Target, the SWIB/MDM2 domain of human SWI/SNF-related matrix-associated actin-dependent regulator of chromatin subfamily D member 1: YQPPQFKLDPRLARLLGIHTQTRPVIIQALWQYIKTHKLQDPHEREFVICDKYLQQIFESQRMKFSEIPQRLHALLMP

Starting minibinder: MSKRERRIAELRKLIDDNLVLLGVQIKLFRRVLKKKGASKELIREYRDYVVHPAKVVERLVEELIAQ

Predicted starting complex, target first:
């Protein structure tokens, strides 16, 4: 079994360095971006405090990491 | 610190990052499985979110052991 691959929204593709990939790989890359840039809320670690790039991409100043799979559907093209 | 020790430290961090991700994805998958009317496609999608970081952890652990 091979999961389907998707093209990324250009802004997200530039941020992650990925043009076409499976959703799990994209989520892992985004998690690594969040960890590398220390974007987790130190008081509520389930929340991501978006930097300016993530704010433009996800149109939110703050989001739960658990919401990312749902939010990605609008940023991915078959 | 030697190259080997640096790689071991890096591997331990990467394993932990993926274990944290795996934990989040397991919780999400359990929620999807409890939803009435969740489609087969949705269930498969969230299964894949669990399987991927688990496979990454497996590969990283094999590299760690080989150090």
């Amino acid at each position: 079994y091979q999961p389907p691959q998707f093209k990324l929204d250009p802004r997200l593709a530039r941020l992650l360095g990925i043009h076409t990939q499976t959703r799990p790989v994209i989520i892992q890359a985004l998690w690594q971006y969040i960890k590398t840039h220390k974007l987790q809320d130190p008081h509520e670690r389930e929340f991501v405090i978006c930097d300016k790039y993530l704010q433009q991409i996800f149109e939110s100043q703050r989001m739960k990491f658990s919401e990312i799979p749902q939010r990605l559907h609008a940023l991915l093209m078959p | 610190m030697s190259k080997r020790e640096r790689r071991i430290a890096e591997l331990r961090k990467l394993i932990d990052d993926n274990l944290v991700l795996l934990g989040v994805q397991i919780k999400l998958f359990r929620r999807v499985l409890k939803k009435k009317g969740a489609s087969k496609e949705l269930i498969r999608e969230y299964r894949d979110y669990v399987v991927h970081p688990a496979k990454v952890v497996e590969r990283l652990v094999e590299e760690l052991i080989a150090q």

All structures and effects on binding described here are computed predictions, not laboratory measurements.

Which direction does affinity for the target move with p.Glu45Ala in the starting binder?

Prediction: Sharply downward, so the starting design remains the current lead. Binder Glu45, on helix 2, lies against target Arg23 and hydrogen-bonds to target His73. With alanine, no reliable complex is predicted, plausibly because a methyl group lacks the reach and charge these partners favor.

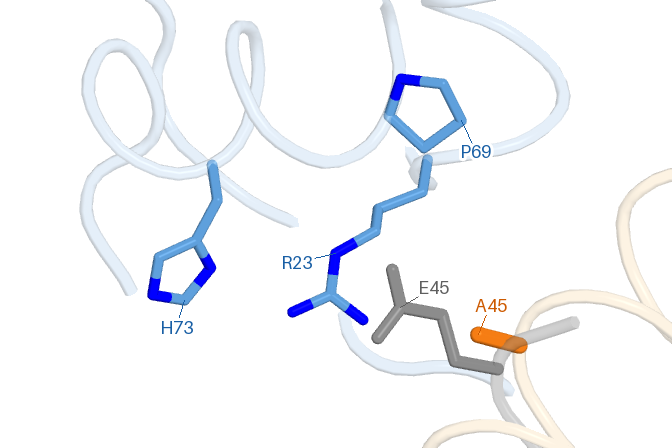
The p.Glu45Ala site, with the old side chain gray, the new one orange, and target Arg23, Pro69 and His73 blue. In every panel, a dashed line is a polar contact in that particular model; the description keeps to bonds found in a majority of the models.

Would p.Tyr49Trp be considered an affinity-maturing change?

Prediction: No, it severely erodes expected affinity. Binder Tyr49, on helix 2, nestles among target Arg23, Pro24, Ile27 and Pro69. The mutant cannot be placed with confidence, suggesting that this site accommodates a single ring better than tryptophan's fused pair.

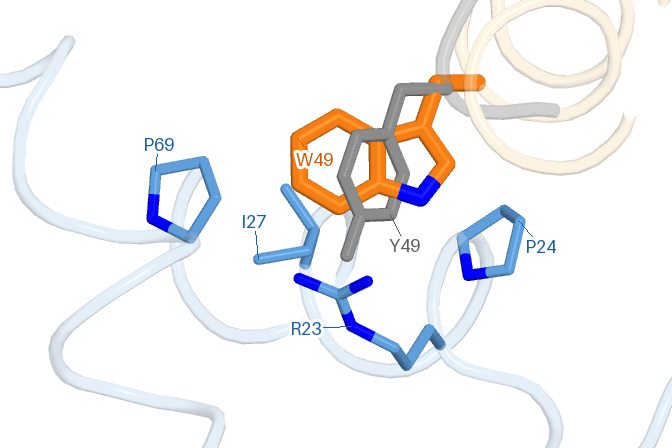
The p.Tyr49Trp site with target Arg23, Pro24, Ile27 and Pro69.

Is p.Tyr46Glu tolerated without loss of affinity?

Prediction: No, much of the modelled affinity is lost. Binder Tyr46, on helix 2, rests on target Pro69, whereas glutamate leaves the binding mode uncertain. Aromatic rings pair well with proline, and a carboxylate is probably a poor replacement.

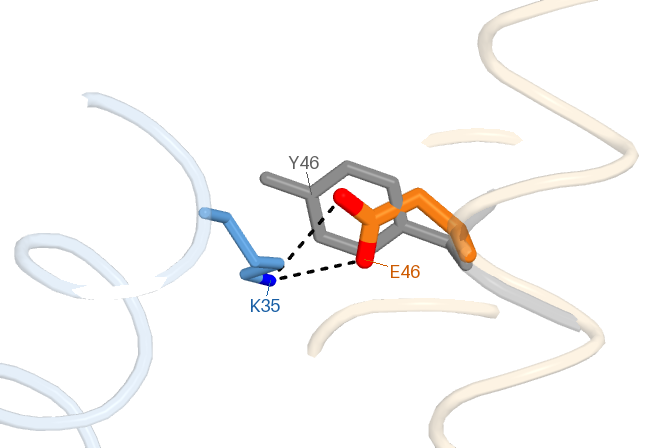
The p.Tyr46Glu site with target Lys35, the old binder overlaid on the new pose.

Which way does affinity move with p.Arg47Val + p.Asp48Leu + p.Val56Thr?

Prediction: Computed affinity stays about level, and these helix 2 substitutions are not kept. Binder position 47 gives up a marginal touch on target Tyr1. Leu48 trades a hydrogen bond to that tyrosine for contact with target Pro3, while Thr56 retains packing against target Gln28 and adds a hydrogen bond. Elsewhere, binder Val24 loses target Phe65, and binder Glu45 loses target Arg23 and His73. Gains and losses may cancel.

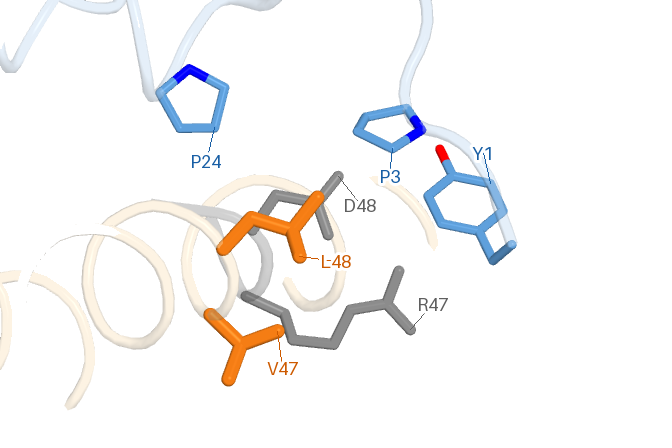
The p.Asp48Leu and p.Arg47Val sites with target Tyr1, Pro3 and Pro24.

Would p.Asp48Ile count as affinity maturation?

Prediction: No, expected affinity falls steeply. Binder Asp48 hydrogen-bonds to target Tyr1, and isoleucine yields no dependable complex. Losing that bond is an incomplete explanation, since the mutant containing Leu48 holds level. Isoleucine's beta-branched shape may suit this helical position less well, or leucine's companion substitutions may compensate.

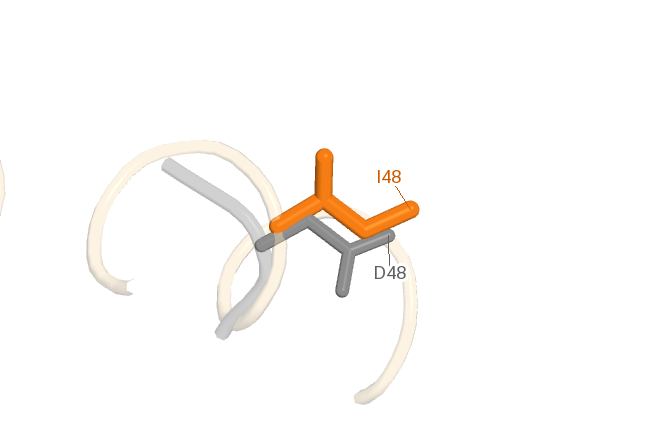
The p.Asp48Ile site, the old binder overlaid on the new pose, with no target residue near enough to draw.

Can the binder take p.Asp17His + p.Val20Ile + p.Ile65Glu without losing affinity?

Prediction: No, modelled affinity drops. On binder helix 1, His17 preserves the backbone hydrogen bond to target Trp31 and the contact with target Lys35, and Ile20 meets that tryptophan as valine does. Binder position 65, on helix 2, has no lasting target contact either way. However, binder Leu21 and Val24 lose target Phe65, and binder His52 loses target Val25. This lost packing may explain the drop, but no single substitution can be blamed.

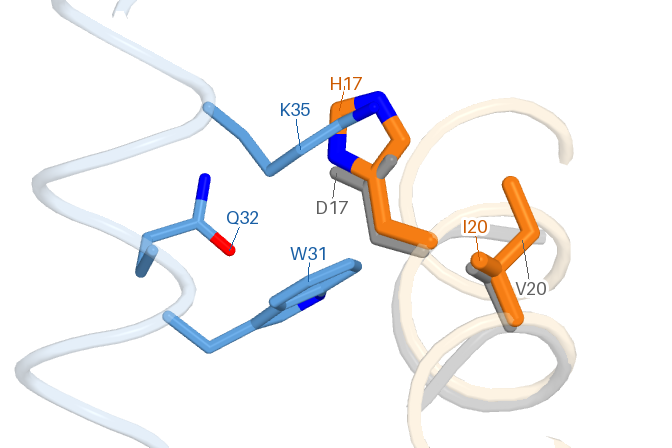
The p.Asp17His and p.Val20Ile sites with target Trp31, Gln32 and Lys35.

Where does affinity go with p.Glu45Tyr + p.Tyr46Leu + p.Val56Ser?

Prediction: Far downward. In the current lead, binder Glu45 engages target Arg23 and His73, Tyr46 meets target Pro69, and Val56 meets target Gln28. The mutant has no well-defined placement. That echoes the earlier results at positions 45 and 46, though the individual effects cannot be separated.

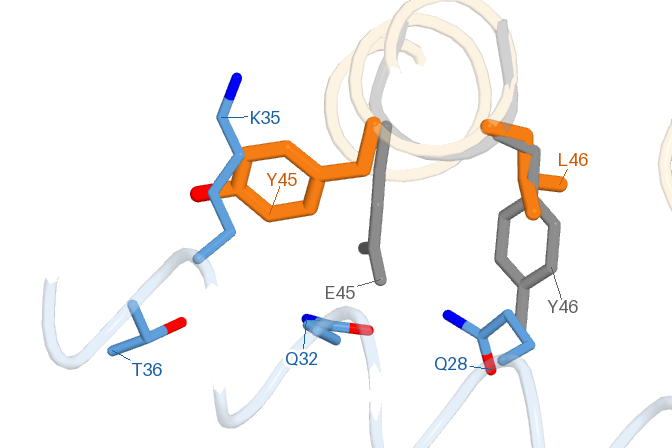
The p.Glu45Tyr and p.Tyr46Leu sites with target Gln28, Gln32, Lys35 and Thr36, the old binder overlaid on the new pose.

Would p.Val20Ile + p.Leu21Phe + p.Arg44Phe mature affinity?

Prediction: No, it erodes computed affinity. Binder position 20 still touches target Trp31. Its helix 1 neighbor, now Phe21, keeps target Gln28 and Trp31 but exchanges Phe65 for Ile27. On helix 2, Phe44 loses arginine's contact with target Tyr1. Hydrogen bonds from binder Asp17 and Asp48 also disappear, as does Glu45's packing against target Arg23. These losses may outweigh a new contact between binder Val24 and target Trp31.

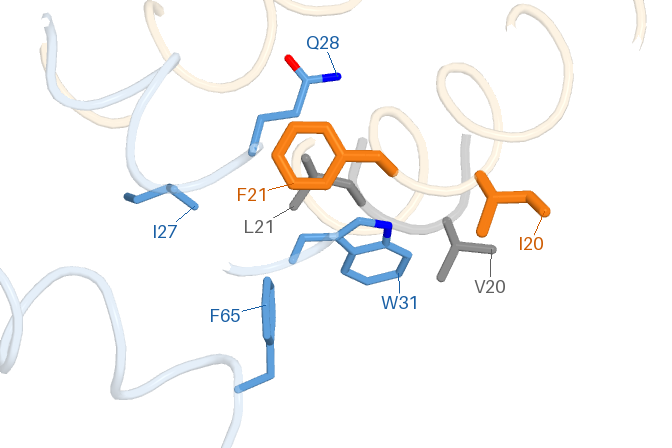
The p.Leu21Phe and p.Val20Ile sites with target Ile27, Gln28, Trp31 and Phe65.

Is p.Leu21Phe alone tolerated without loss of affinity?

Prediction: Yes, expected affinity even improves, and this mutant becomes the current lead. Leucine contacts target Gln28, Trp31 and Phe65, while phenylalanine contacts Ile27, Gln28 and Trp31. The ring probably fills this largely hydrophobic patch better, even though target Trp31 loses its contact with binder Val20 and its backbone hydrogen bond with binder Asp17. The preceding decline therefore seems to involve p.Val20Ile, p.Arg44Phe or both.

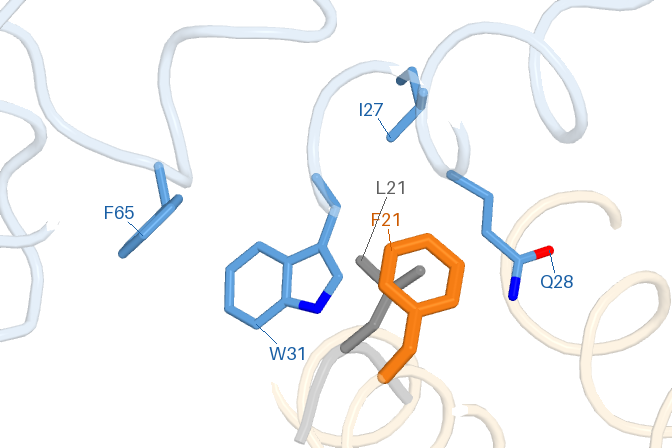
The p.Leu21Phe site with target Ile27, Gln28, Trp31 and Phe65.

Which direction does affinity take with p.Arg44Phe + p.Glu45Val + p.Arg47Trp?

Prediction: Steeply downward, so the current lead stands. Binder Arg44 and Arg47 only graze target Tyr1, while Glu45 engages target Arg23 and His73. No trustworthy arrangement emerges for the mutant. Losing Glu45 is a plausible cause given the alanine result, but the added aromatics could also contribute.

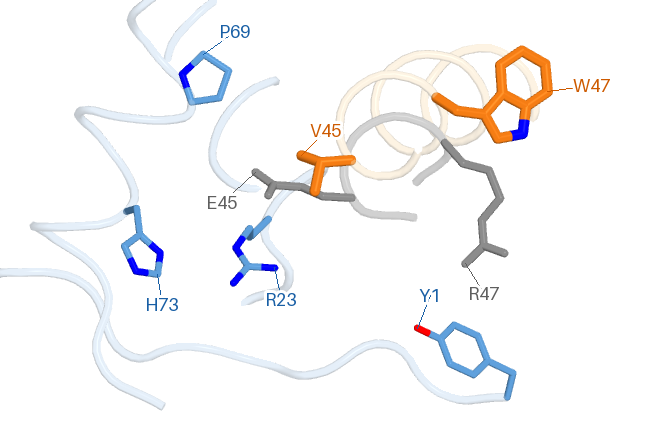
The p.Glu45Val and p.Arg47Trp sites with target Tyr1, Arg23, Pro69 and His73.

Would p.Pro53Tyr be an affinity-maturing substitution?

Prediction: No, it greatly erodes modelled affinity. Binder Pro53, in helix 2, only brushes target Gln28, yet tyrosine leaves the complex unresolved. That faint contact does not explain the result. Proline may shape the helix usefully, or tyrosine may be too bulky.

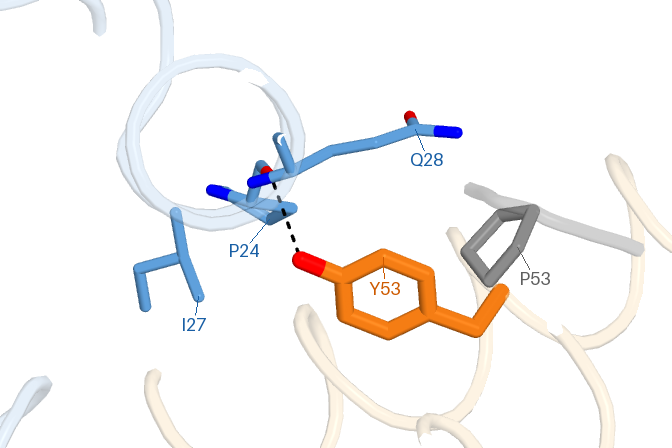
The p.Pro53Tyr site with target Pro24, Ile27 and Gln28.

Does the current lead tolerate p.Val20Trp without losing affinity?

Prediction: Yes, computed affinity rises, and Trp20 is carried forward alongside Phe21. Binder Val20 has no stable partner in the Phe21 background, whereas tryptophan reaches target Arg45, Glu46 and Phe65. Its broad ring appears to cover surface beyond valine's reach. Binder Asp17 gains packing against target Trp31 and Lys35, and binder Asn18 against that same tryptophan. Meanwhile, binder Asp48 loses target Pro3, and His52 loses its hydrogen bond to target Gln28.

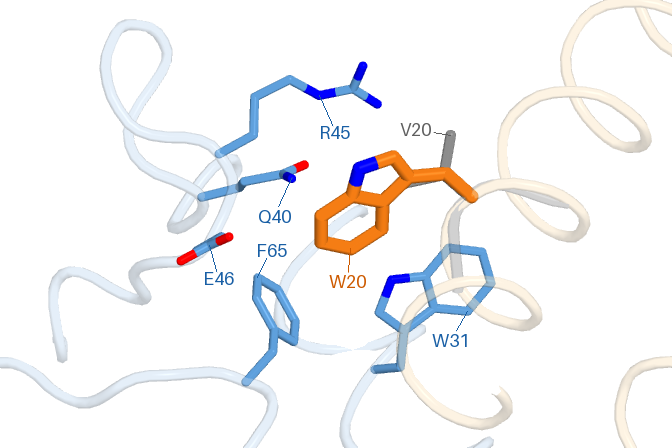
The p.Val20Trp site with target Trp31, Gln40, Arg45, Glu46 and Phe65, the old binder overlaid on the new pose.

Which way does p.Arg6Lys move affinity?

Prediction: Essentially nowhere, and the substitution is not kept. Neither residue at this binder helix 1 position holds a target contact, and both are positively charged. Contacts shift elsewhere with no evident net benefit: binder Trp20 gains target Trp31, for example, while binder Phe21 loses target Gln28.

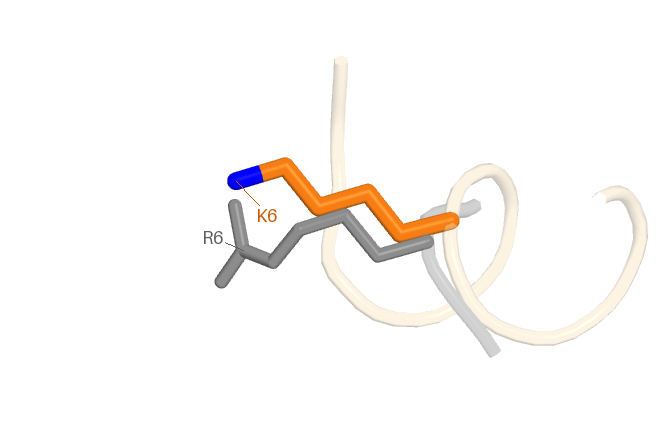
The p.Arg6Lys site, with no target residue near enough to draw.

Would p.Asn18Asp + p.Gln25Phe + p.Ile65Glu be considered affinity-maturing?

Prediction: Yes, it matures expected affinity and becomes the current lead. On binder helix 1, Asn18 hydrogen-bonds to target Gln28 and leans on Trp31; Asp18 instead hydrogen-bonds to target Trp31 and forms a salt bridge with Lys35. On the same helix, Phe25 replaces an unengaged glutamine and reaches target Ile27 and Pro69. Binder position 65 still has no steady partner. Binder Phe21 and Val24 regain target Phe65, and Val56 regains target Gln28, while binder Asp17 loses target Trp31 and Lys35. Charge pairing and added nonpolar packing may both help, but no substitution is tested alone.

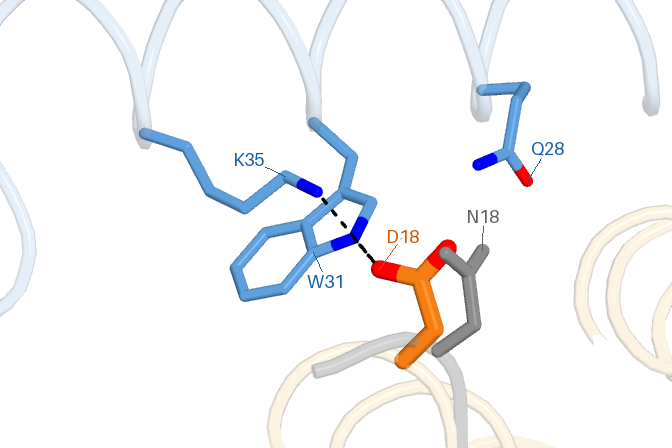
The p.Asn18Asp site with target Gln28, Trp31 and Lys35.

The best design overall carries p.Asn18Asp + p.Val20Trp + p.Leu21Phe + p.Gln25Phe + p.Ile65Glu. Its interface is confidently modelled, and it is predicted to bind far better than the starting design.

Final sequence: MSKRERRIAELRKLIDDDLWFLGVFIKLFRRVLKKKGASKELIREYRDYVVHPAKVVERLVEELEAQ

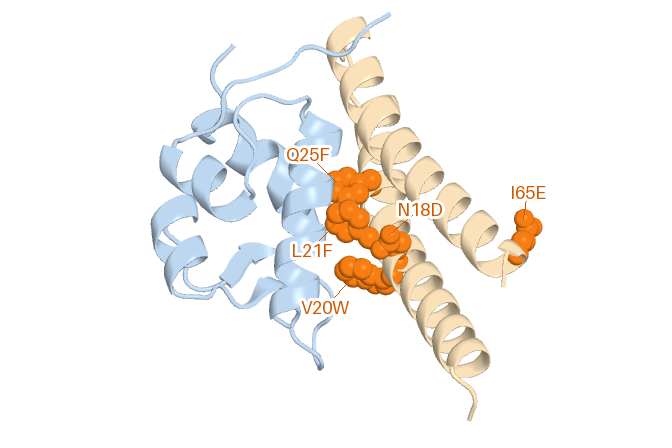
The whole final complex, with the target pale blue, the binder pale orange and side chains that differ from the start as orange spheres.

Against this target, the predictions favor large aromatics on binder helix 1. Trp20, beside target Arg45, Glu46 and Phe65, and Phe21, against target Ile27, Trp31 and Phe65, each help as single substitutions. An acidic Asp18 facing target Lys35 and an aromatic Phe25 over target Ile27 and Pro69 are supported only as part of a group. The binder's aliphatic Val24 and Leu28 extend this face across target Phe65, Ser66 and Pro69.

On helix 2, the predictions favor the original side chains: acidic Glu45 for target Arg23 and His73, aromatic Tyr46 for target Pro69, and Tyr49 among target Arg23, Pro24, Ile27 and Pro69. Binder Arg44 and Asp48 hold target Tyr1, while binder His52 and Val56 cover the area around target Gln28. The changes to avoid in the binder are removing the acid at 45, replacing the ring at 46, enlarging Tyr49 to tryptophan, and placing isoleucine at 48 or tyrosine at 53.